# Nanobody replacements at the surface of UPF0122 protein KHW57_04415

The target is UPF0122 protein KHW57_04415 from Clostridium sp.

Target sequence: MEEFIYYNELYDIYKPLLTIKQQQYFEEYYYNNLSLSEISENYDISRNAISKQINVIRDKLKDYENKLNLHTKKEKIYKALESTSDHAVAEIIKNII

Starting nanobody, numbered sequentially rather than by an antibody scheme: QVQLQESGGGLEQAGDSLRLSCAASGLTVKYYVMGWFRQAPGKEREFVAYISGGSGNTYYTNSVKGRFTISRDNAKNTVYLQMNSLKPEDTAVYYCARISVLLVGGKLEADYYWGQGTQVTVSS

A model of the two together, with the target as the first chain:
């Protein structure tokens, strides 16, 4: 469960940096909850090949986060905003990032 | 200042439906991963469902898949759990949570903010 949450959060930030095919594979697996076998049948490639593609996508997402830290920064900013009394400004900031 | 207030629990019979609500204040539910967990007597708290921030992607534990639906109403700042085809094994205290997951030193670390819980009891 926690792994799925993490990669979904990275994907929401970094989706535009992935190819359309990579987006399709990710969403079938993480959004639509398809098994590797179901994706394999839908795209007519082996289970092993789709498993490798999912791993490549996860590695790309981790690499983007390692270089850009946008998810980590967002989490820290959201946590800091929990302690502010200026809720109007906090909402503006959360909507930007 | 963050508060999560669950409601809608009660006593139901097997096969019935029930809708739980989690009203949030001090956070805006659409920005966060929100989830439902449950704790049966003498058992550890277990994951039921989550809805992701932004995209609204949902995920369910296998035992509730096809029977339960998590959703949110951003205008009411509320998360719901629609529980259909209830079974006695669904008997538990149900908790709403905000979930944050970070990669720290190569390991996933989760942080939870919990609501107070609402009791659901399903008799045969």
């Amino acid at each position: 469960m926690e792994e799925f949450i993490y990669y979904n959060e990275l994907y929401d930030i970094y989706k535009p940096l992935l190819t359309i095919k990579q987006q399709q594979y990710f969403e079938e697996y993480y959004y639509n909850n398809l098994s590797l076998s179901e994706i394999s049948e839908n795209y007519d490639i082996s289970r092993n090949a789709i498993s490798k593609q999912i791993n490549v996508i996860r590695d790309k997402l981790k690499d983007y986060e390692n270089k850009l830290n946008l998810h980590t920064k967002k989490e820290k900013i959201y946590k800091a905003l929990e302690s502010t009394s200026d809720h109007a400004v906090a909402e503006i900031i959360k909507n930007i990032i | 200042q963050v508060q999560l207030q669950e409601s809608g629990g009660g006593l139901e019979q097997a096969g019935d439906s029930l809708r739980l609500s989690c009203a949030a204040s001090g956070l805006t539910v659409k920005y966060y991963v929100m989830g439902w967990f449950r704790q049966a007597p003498g058992k550890e708290r277990e994951f039921v469902a989550y809805i992701s921030g932004g995209s609204g992607n949902t995920y369910y534990t296998n035992s509730v898949k096809g029977r339960f639906t998590i959703s949110r109403d951003n205008a009411k700042n509320t998360v719901y759990l629609q529980m259909n085809s209830l079974k006695p094994e669904d008997t538990a205290v149900y908790y709403c949570a905000r979930i944050s997951v970070l990669l720290v030193g190569g390991k996933l670390e989760a942080d939870y903010y919990w609501g107070q819980g609402t009791q659901v009891t399903v008799s045969s």

Nothing here is measured in the lab: every structure and every outcome is a computational prediction.

## CDR1 and CDR3 on the target's helices

Compared with the starting design, the mutant carrying Y32→V + L102→S + L108→I shows a large loss of predicted affinity. Originally, Y32 in CDR1 rests on target Y78, while in CDR3 L102 lies against target T72 and E75, and L108 against target E3 and Y6. The mutant has no reliable pose, so we cannot read new contacts or divide the blame.

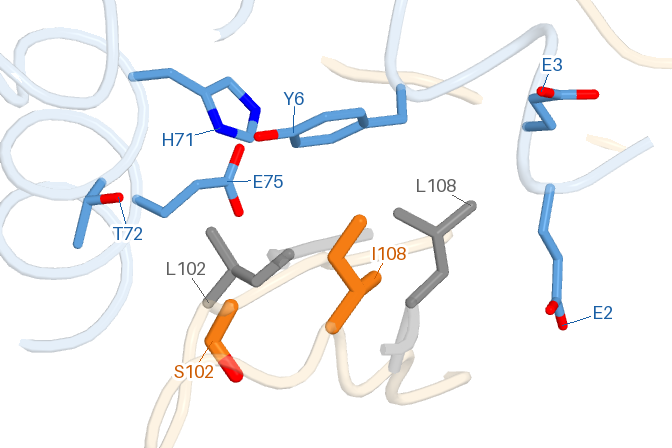
L108→I and L102→S are overlaid on the earlier pose near target E3, Y6, T72 and E75, with old side chains gray, new ones orange and target residues blue. Here and below, any dashes link polar atoms that lie close in one sampled model; the text follows the consensus of the predictions, so the two can differ.

## CDR2 and its neighboring loops

Under Y59→Q + A110→L, the modelled interface becomes weaker. Q59 in CDR2 still touches target F4 and hydrogen-bonds to target N33, but offers no ring to F4. L110 in CDR3 meets target E2 as alanine did, while binder Y112 loses its hydrogen bond to E2. Either loss could matter.

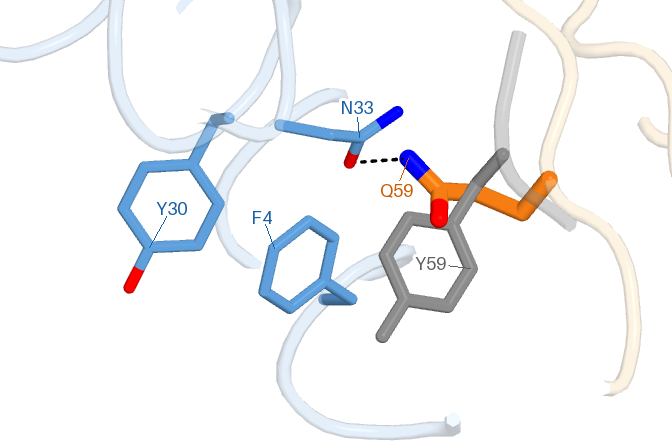
Y59→Q is shown with target F4, Y30 and N33.

Introducing N57→H + T58→V into CDR2 improves predicted binding, and this mutant becomes the current lead. Like the asparagine, H57 lies against target Y31, but it also hydrogen-bonds to the backbone of target Y30 and Y31. Residue 58 only grazes the target either way, so the histidine is the likelier contributor, though it is not tested alone.

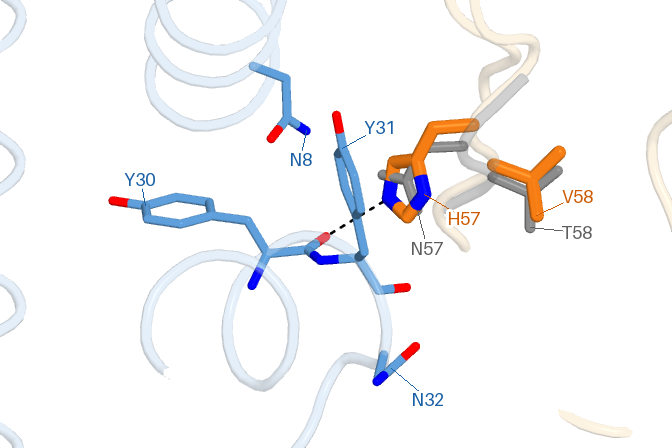
N57→H and T58→V are shown with target Y30, Y31 and N32.

Grafting Y31→V + Y59→H + S100→I onto the current lead tightens its predicted grip, and all three are carried forward. In CDR1, V31 keeps contact with target Y78 and K94 but gives up the tyrosine's hydrogen bonds to target E91 and N95. Nearby, binder T28 now bonds to target K94 and binder L27 reaches target E82, so the smaller residue may let the loop settle closer. H59 keeps a ring on target F4, while I100 in CDR3 trades a hydrogen bond to target E75 for packing against it.

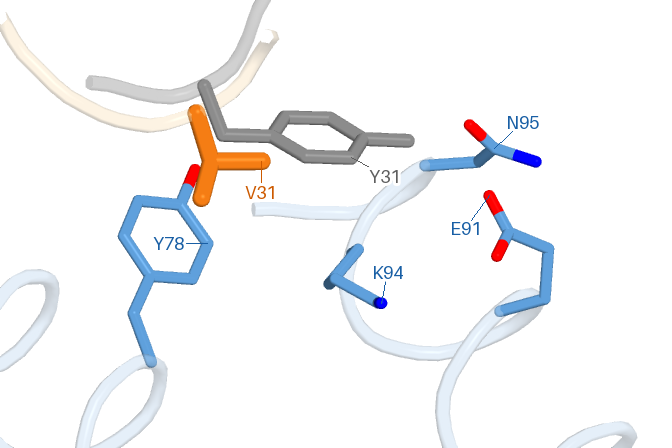
Y31→V is shown with target Y78, E91, K94 and N95.

With V33→I + H59→L + L102→I, the binder likely ranks below the current lead. I33 in CDR1 still covers target I5 and E9, L59 still meets target F4, and residue 102 shifts from target T72 to E75. These similar contacts do not explain the drop, although losing the ring at 59 is a candidate.

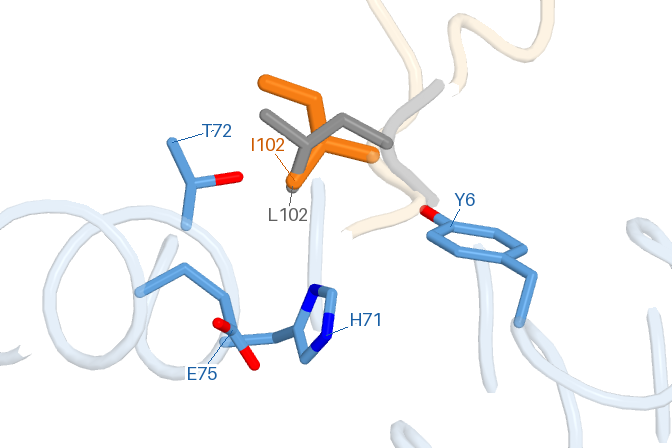
L102→I is shown with target Y6, H71, T72 and E75.

For the mutant carrying G53→F + L103→I, predicted association is strongly disfavored relative to the current lead. Beforehand, G53 in CDR2 just brushes target E9 and D12, and L103 in CDR3 leans on target Y6. No dependable pose emerges afterwards. A phenyl ring may not fit where glycine sat, but that is conjecture.

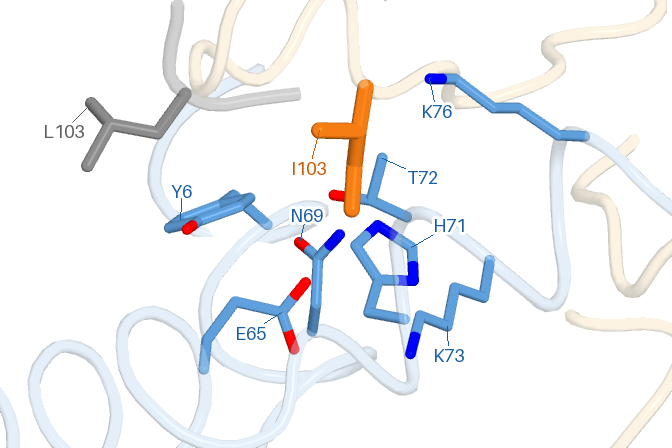
L103→I is overlaid on the earlier pose near target Y6, H71 and T72.

## The target's K79, K94 and N-terminal helix

Against the current lead, the mutant with H59→L + D111→W shows a large loss of computed affinity. L59 again sits on target F4. In CDR3, D111 formed a salt bridge with target K79, whereas tryptophan finds no stable partner, and binder Y32 also loses its bond to the K79 backbone. Removing the charge pair is plausibly costly, though leucine at 59 appears in an earlier weakened mutant too.

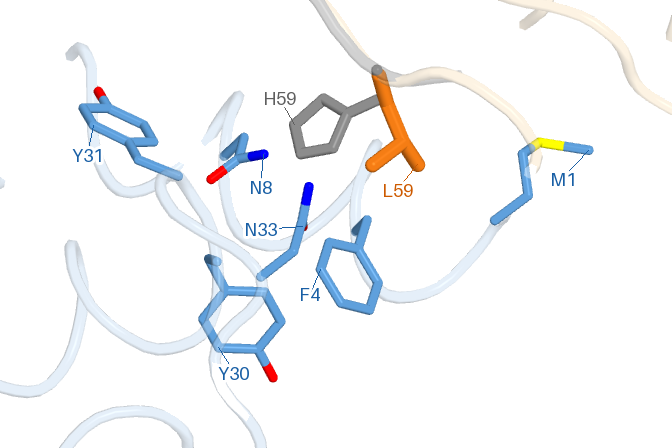
H59→L is shown with target M1, F4 and N33.

Under T28→R + V33→N + V101→I, the predicted interface becomes much weaker. T28 in CDR1 hydrogen-bonded to target K94; arginine hardly reaches it and may be repelled by its charge. Binder K30 also loses its links to target E91 and N95. I101 in CDR3 keeps valine's packing on target E2, I5 and Y6, but the backbone hydrogen bond to target H71 disappears. A new bond from binder N33 to target E9 is not enough to compensate.

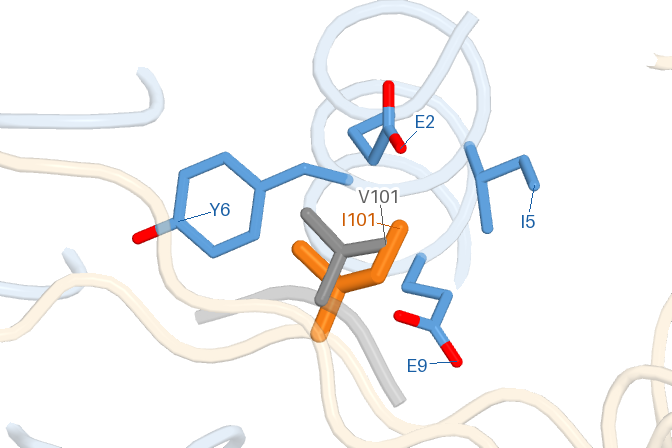
V101→I is shown with target E2, I5, Y6 and E9.

Introducing H59→W + L103→G improves modelled binding, making this mutant the current lead. Histidine packed only against target F4, while the broader indole covers M1 as well. In the framework, binder F47 gains target I5 as F37 leaves M1. G103 gives up most of leucine's contact with target Y6, which suggests that contact is dispensable. The extra hydrophobic coverage at 59 is an appealing explanation, but the glycine could also help by relaxing CDR3.

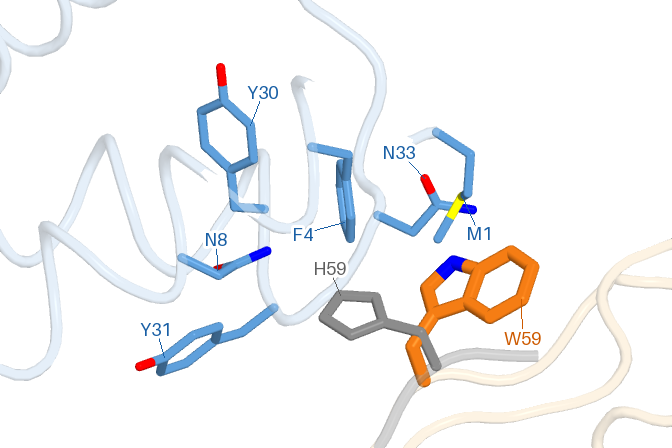
H59→W is shown with target M1, F4 and N33.

Grafting H57→Q + G103→Y onto the current lead leaves its predicted grip about the same, and neither is kept. By now H57 only packs against target Y31, without its earlier backbone bonds, and glutamine does likewise. Y103 adds contacts with target Y6 and K62, while binder Y112 loses its packing on target E2. Both positions may be tolerant, or the effects may cancel.

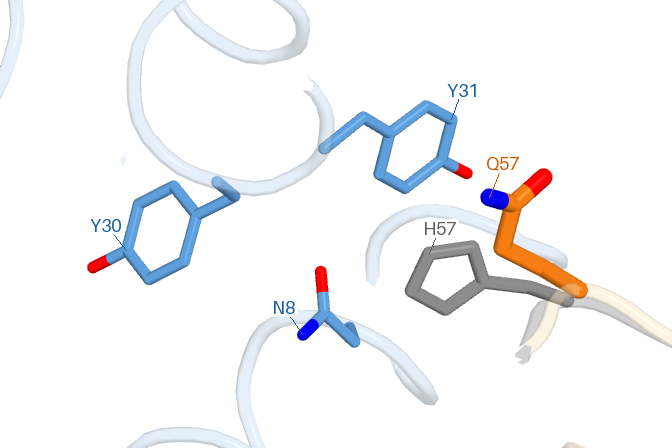
H57→Q is shown with target N8, Y30 and Y31.

## The surfaces around target Y78 and I5

With Y32→G + Y112→L, the binder likely ranks far below the current lead. Binder Y32 packed on target Y78 and hydrogen-bonded to target E82 and the backbone of Y78 and K79. Y112 in CDR3 both packed on and bonded to target E2. Neither new residue holds a lasting contact, and binder R98 moves its salt bridge from target E82 to E75. Each tyrosine supplied both a ring and a hydroxyl, which glycine and leucine cannot replace.

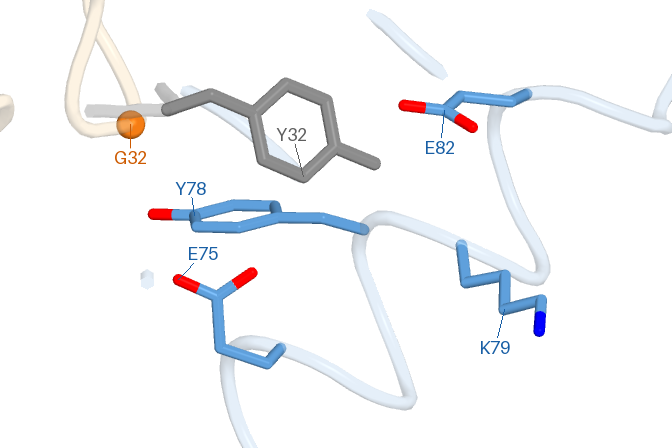
Y32→G is shown with target E75, Y78, K79 and E82.

For the mutant carrying V33→Y + Y50→K, predicted association is disfavored relative to the current lead. K50 in CDR2 still lies across target M1, F4 and I5, but loses the tyrosine's hydrogen bond to target N8 and puts a charge on a hydrophobic patch. Y33 reaches the same target I5 and E9 as valine. Its bulk may displace CDR1, since binder T28, K30 and Y32 each lose a contact.

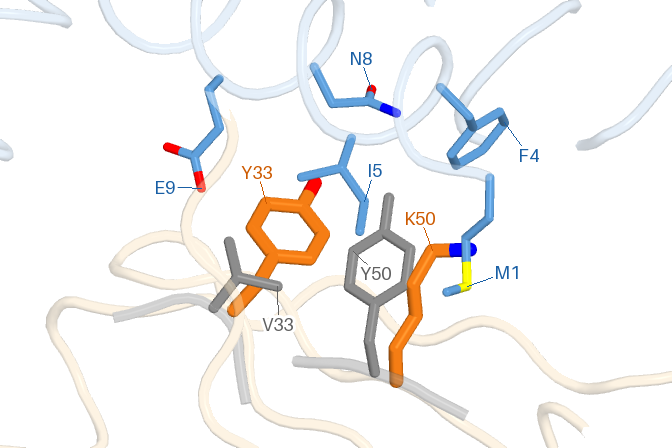
Y50→K and V33→Y are shown with target M1, F4, I5, N8 and E9.

Compared with the current lead, the mutant with T28→H + R98→I shows a large loss of predicted affinity. H28 touches target K94 without threonine's hydrogen bond. In CDR3, I98 has no steady partner: it removes arginine's awkward proximity to target K79, but also the salt bridge to target E82. Binder Y32 loses both its bonds to the target backbone, so the polar network here seems to outweigh any repulsion relieved.

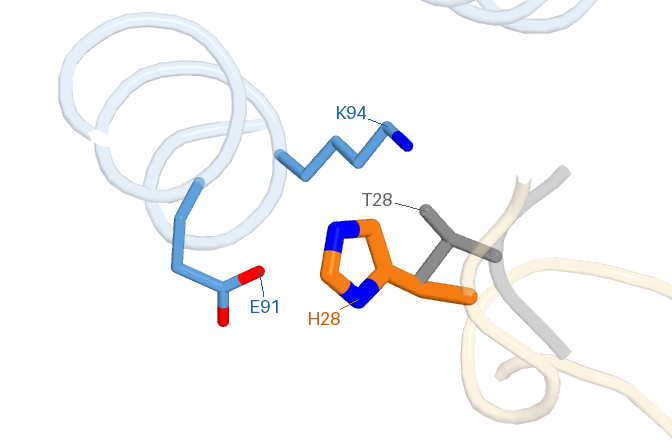
T28→H is shown with target E91 and K94.

Under H57→F + W59→Y + I100→L, the computed interface becomes weaker. F57 adds target N8 to its contact with target Y31, but the other two replacements cover less. Y59 keeps target F4 and loses M1, while L100 keeps target E75 and loses K79. Binder R98 also parts from target E82. This fits a preference for the larger ring at 59, without isolating it.

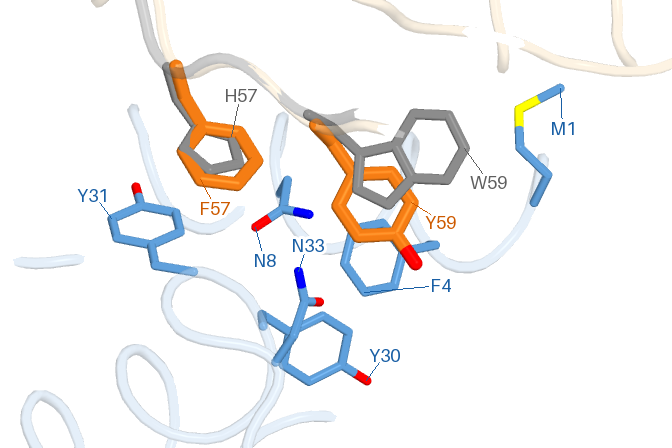
H57→F and W59→Y are shown with target M1, F4, N8 and Y31.

## The target's acidic side chains and C-terminal end

Introducing Y32→K + S52→N severely impairs predicted binding. K32 stays against target Y78 and forms a salt bridge with target E75, and N52 in CDR2 hydrogen-bonds to target D12, which serine only skimmed. However, the tyrosine's bonds to target E82 and the Y78 and K79 backbone are gone. Every mutant lacking Y32 fares far worse, which suggests that this network is hard to replace, even with a charge pair.

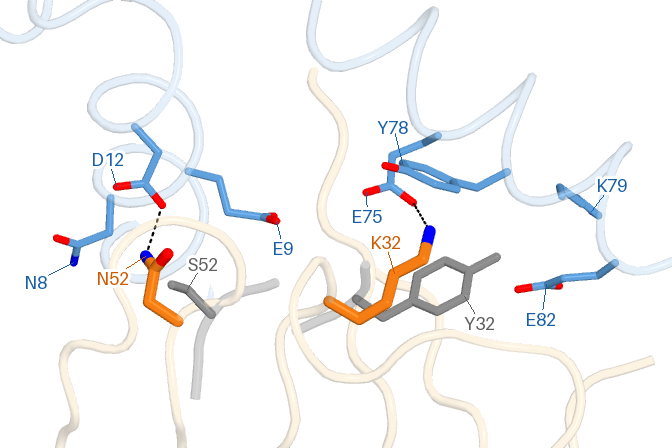
Y32→K and S52→N are shown with target D12, E75, Y78, K79 and E82.

Grafting I99→F + Y112→K onto the current lead loosens its modelled grip. F99 in CDR3 meets target I5, as isoleucine did. K112 swaps tyrosine's packing and hydrogen bond at target E2 for a salt bridge, while binder L27, Y32 and Y50 each lose a contact. The charge pair may be worth less than the ring, or phenylalanine may crowd the interface.

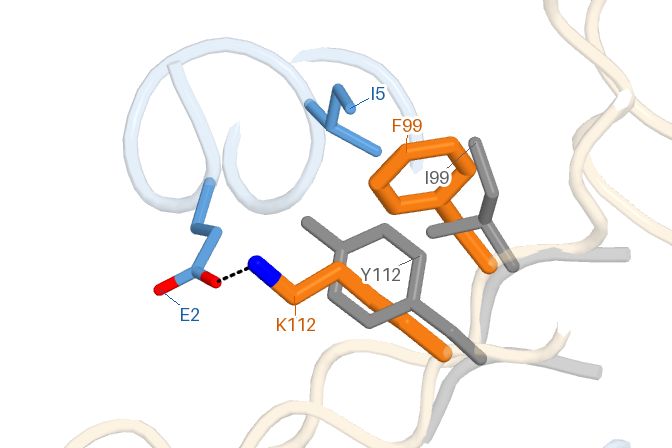
Y112→K and I99→F are shown with target E2 and I5.

With V31→F + G103→Y, the binder likely ranks below the current lead. F31 extends valine's contacts with target Y78 and K94 to E91 and N95, but binder T28 leaves K94 and binder L27 leaves target E82, reversing gains that arrived with valine. Y103 packs on target Y6 and K62 and hydrogen-bonds to the latter. Since Y103 also appears in a neutral mutant, bulk at 31 is the likelier cause.

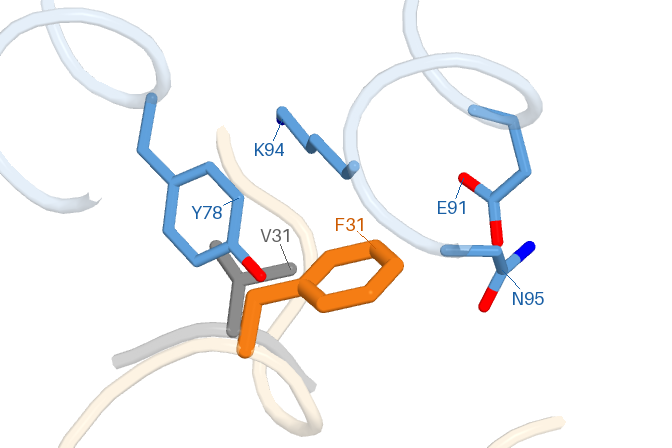
V31→F is shown with target Y78, E91, K94 and N95.

## What the target asks of a binder

The best design overall carries Y31→V + N57→H + T58→V + Y59→W + S100→I + L103→G. It has a confidently modelled interface and is predicted to bind far better than the starting nanobody.

Final sequence: QVQLQESGGGLEQAGDSLRLSCAASGLTVKVYVMGWFRQAPGKEREFVAYISGGSGHVWYTNSVKGRFTISRDNAKNTVYLQMNSLKPEDTAVYYCARIIVLGVGGKLEADYYWGQGTQVTVSS

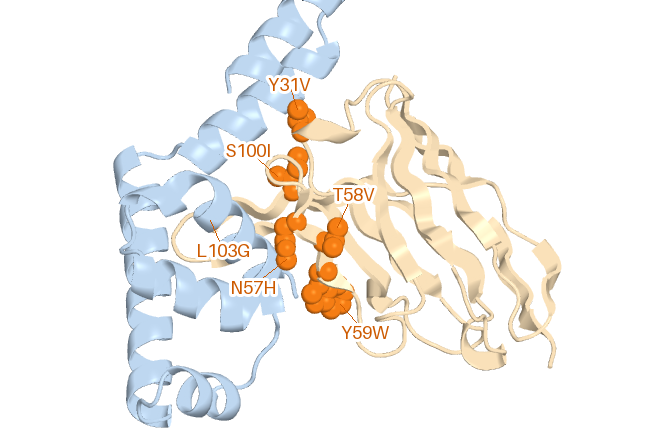
The final complex is shown with the target pale blue, the binder pale orange and the side chains that differ from the start as orange spheres.

Because the replacements come in groups, each preference is an inference. On the target's N-terminal helix, the predictions favor aromatic cover for M1, F4 and I5 from binder F47, Y50 and W59, with compact aliphatic residues at binder V33, I99 and V101. Binder Y112 suits target E2, and binder H57, or perhaps glutamine, suits target Y31.

Around target E75 to N95, the predictions favor keeping binder Y32 with its hydrogen bonds, and small side chains at binder T28 and V31 beside target K94. They also favor salt bridges from binder K30, R98 and D111 to target E91, E82 and K79 respectively, with binder I100 and L102 packed against target E75. Binder position 103 needs no side chain.

The predictions disfavor added bulk at binder positions 28, 31 and 33, non-aromatic residues at 59, and trading the tyrosines at 32, 50 or 112 for lysine. A new contact is no sure gain on this target, particularly when the neighboring residues lose theirs.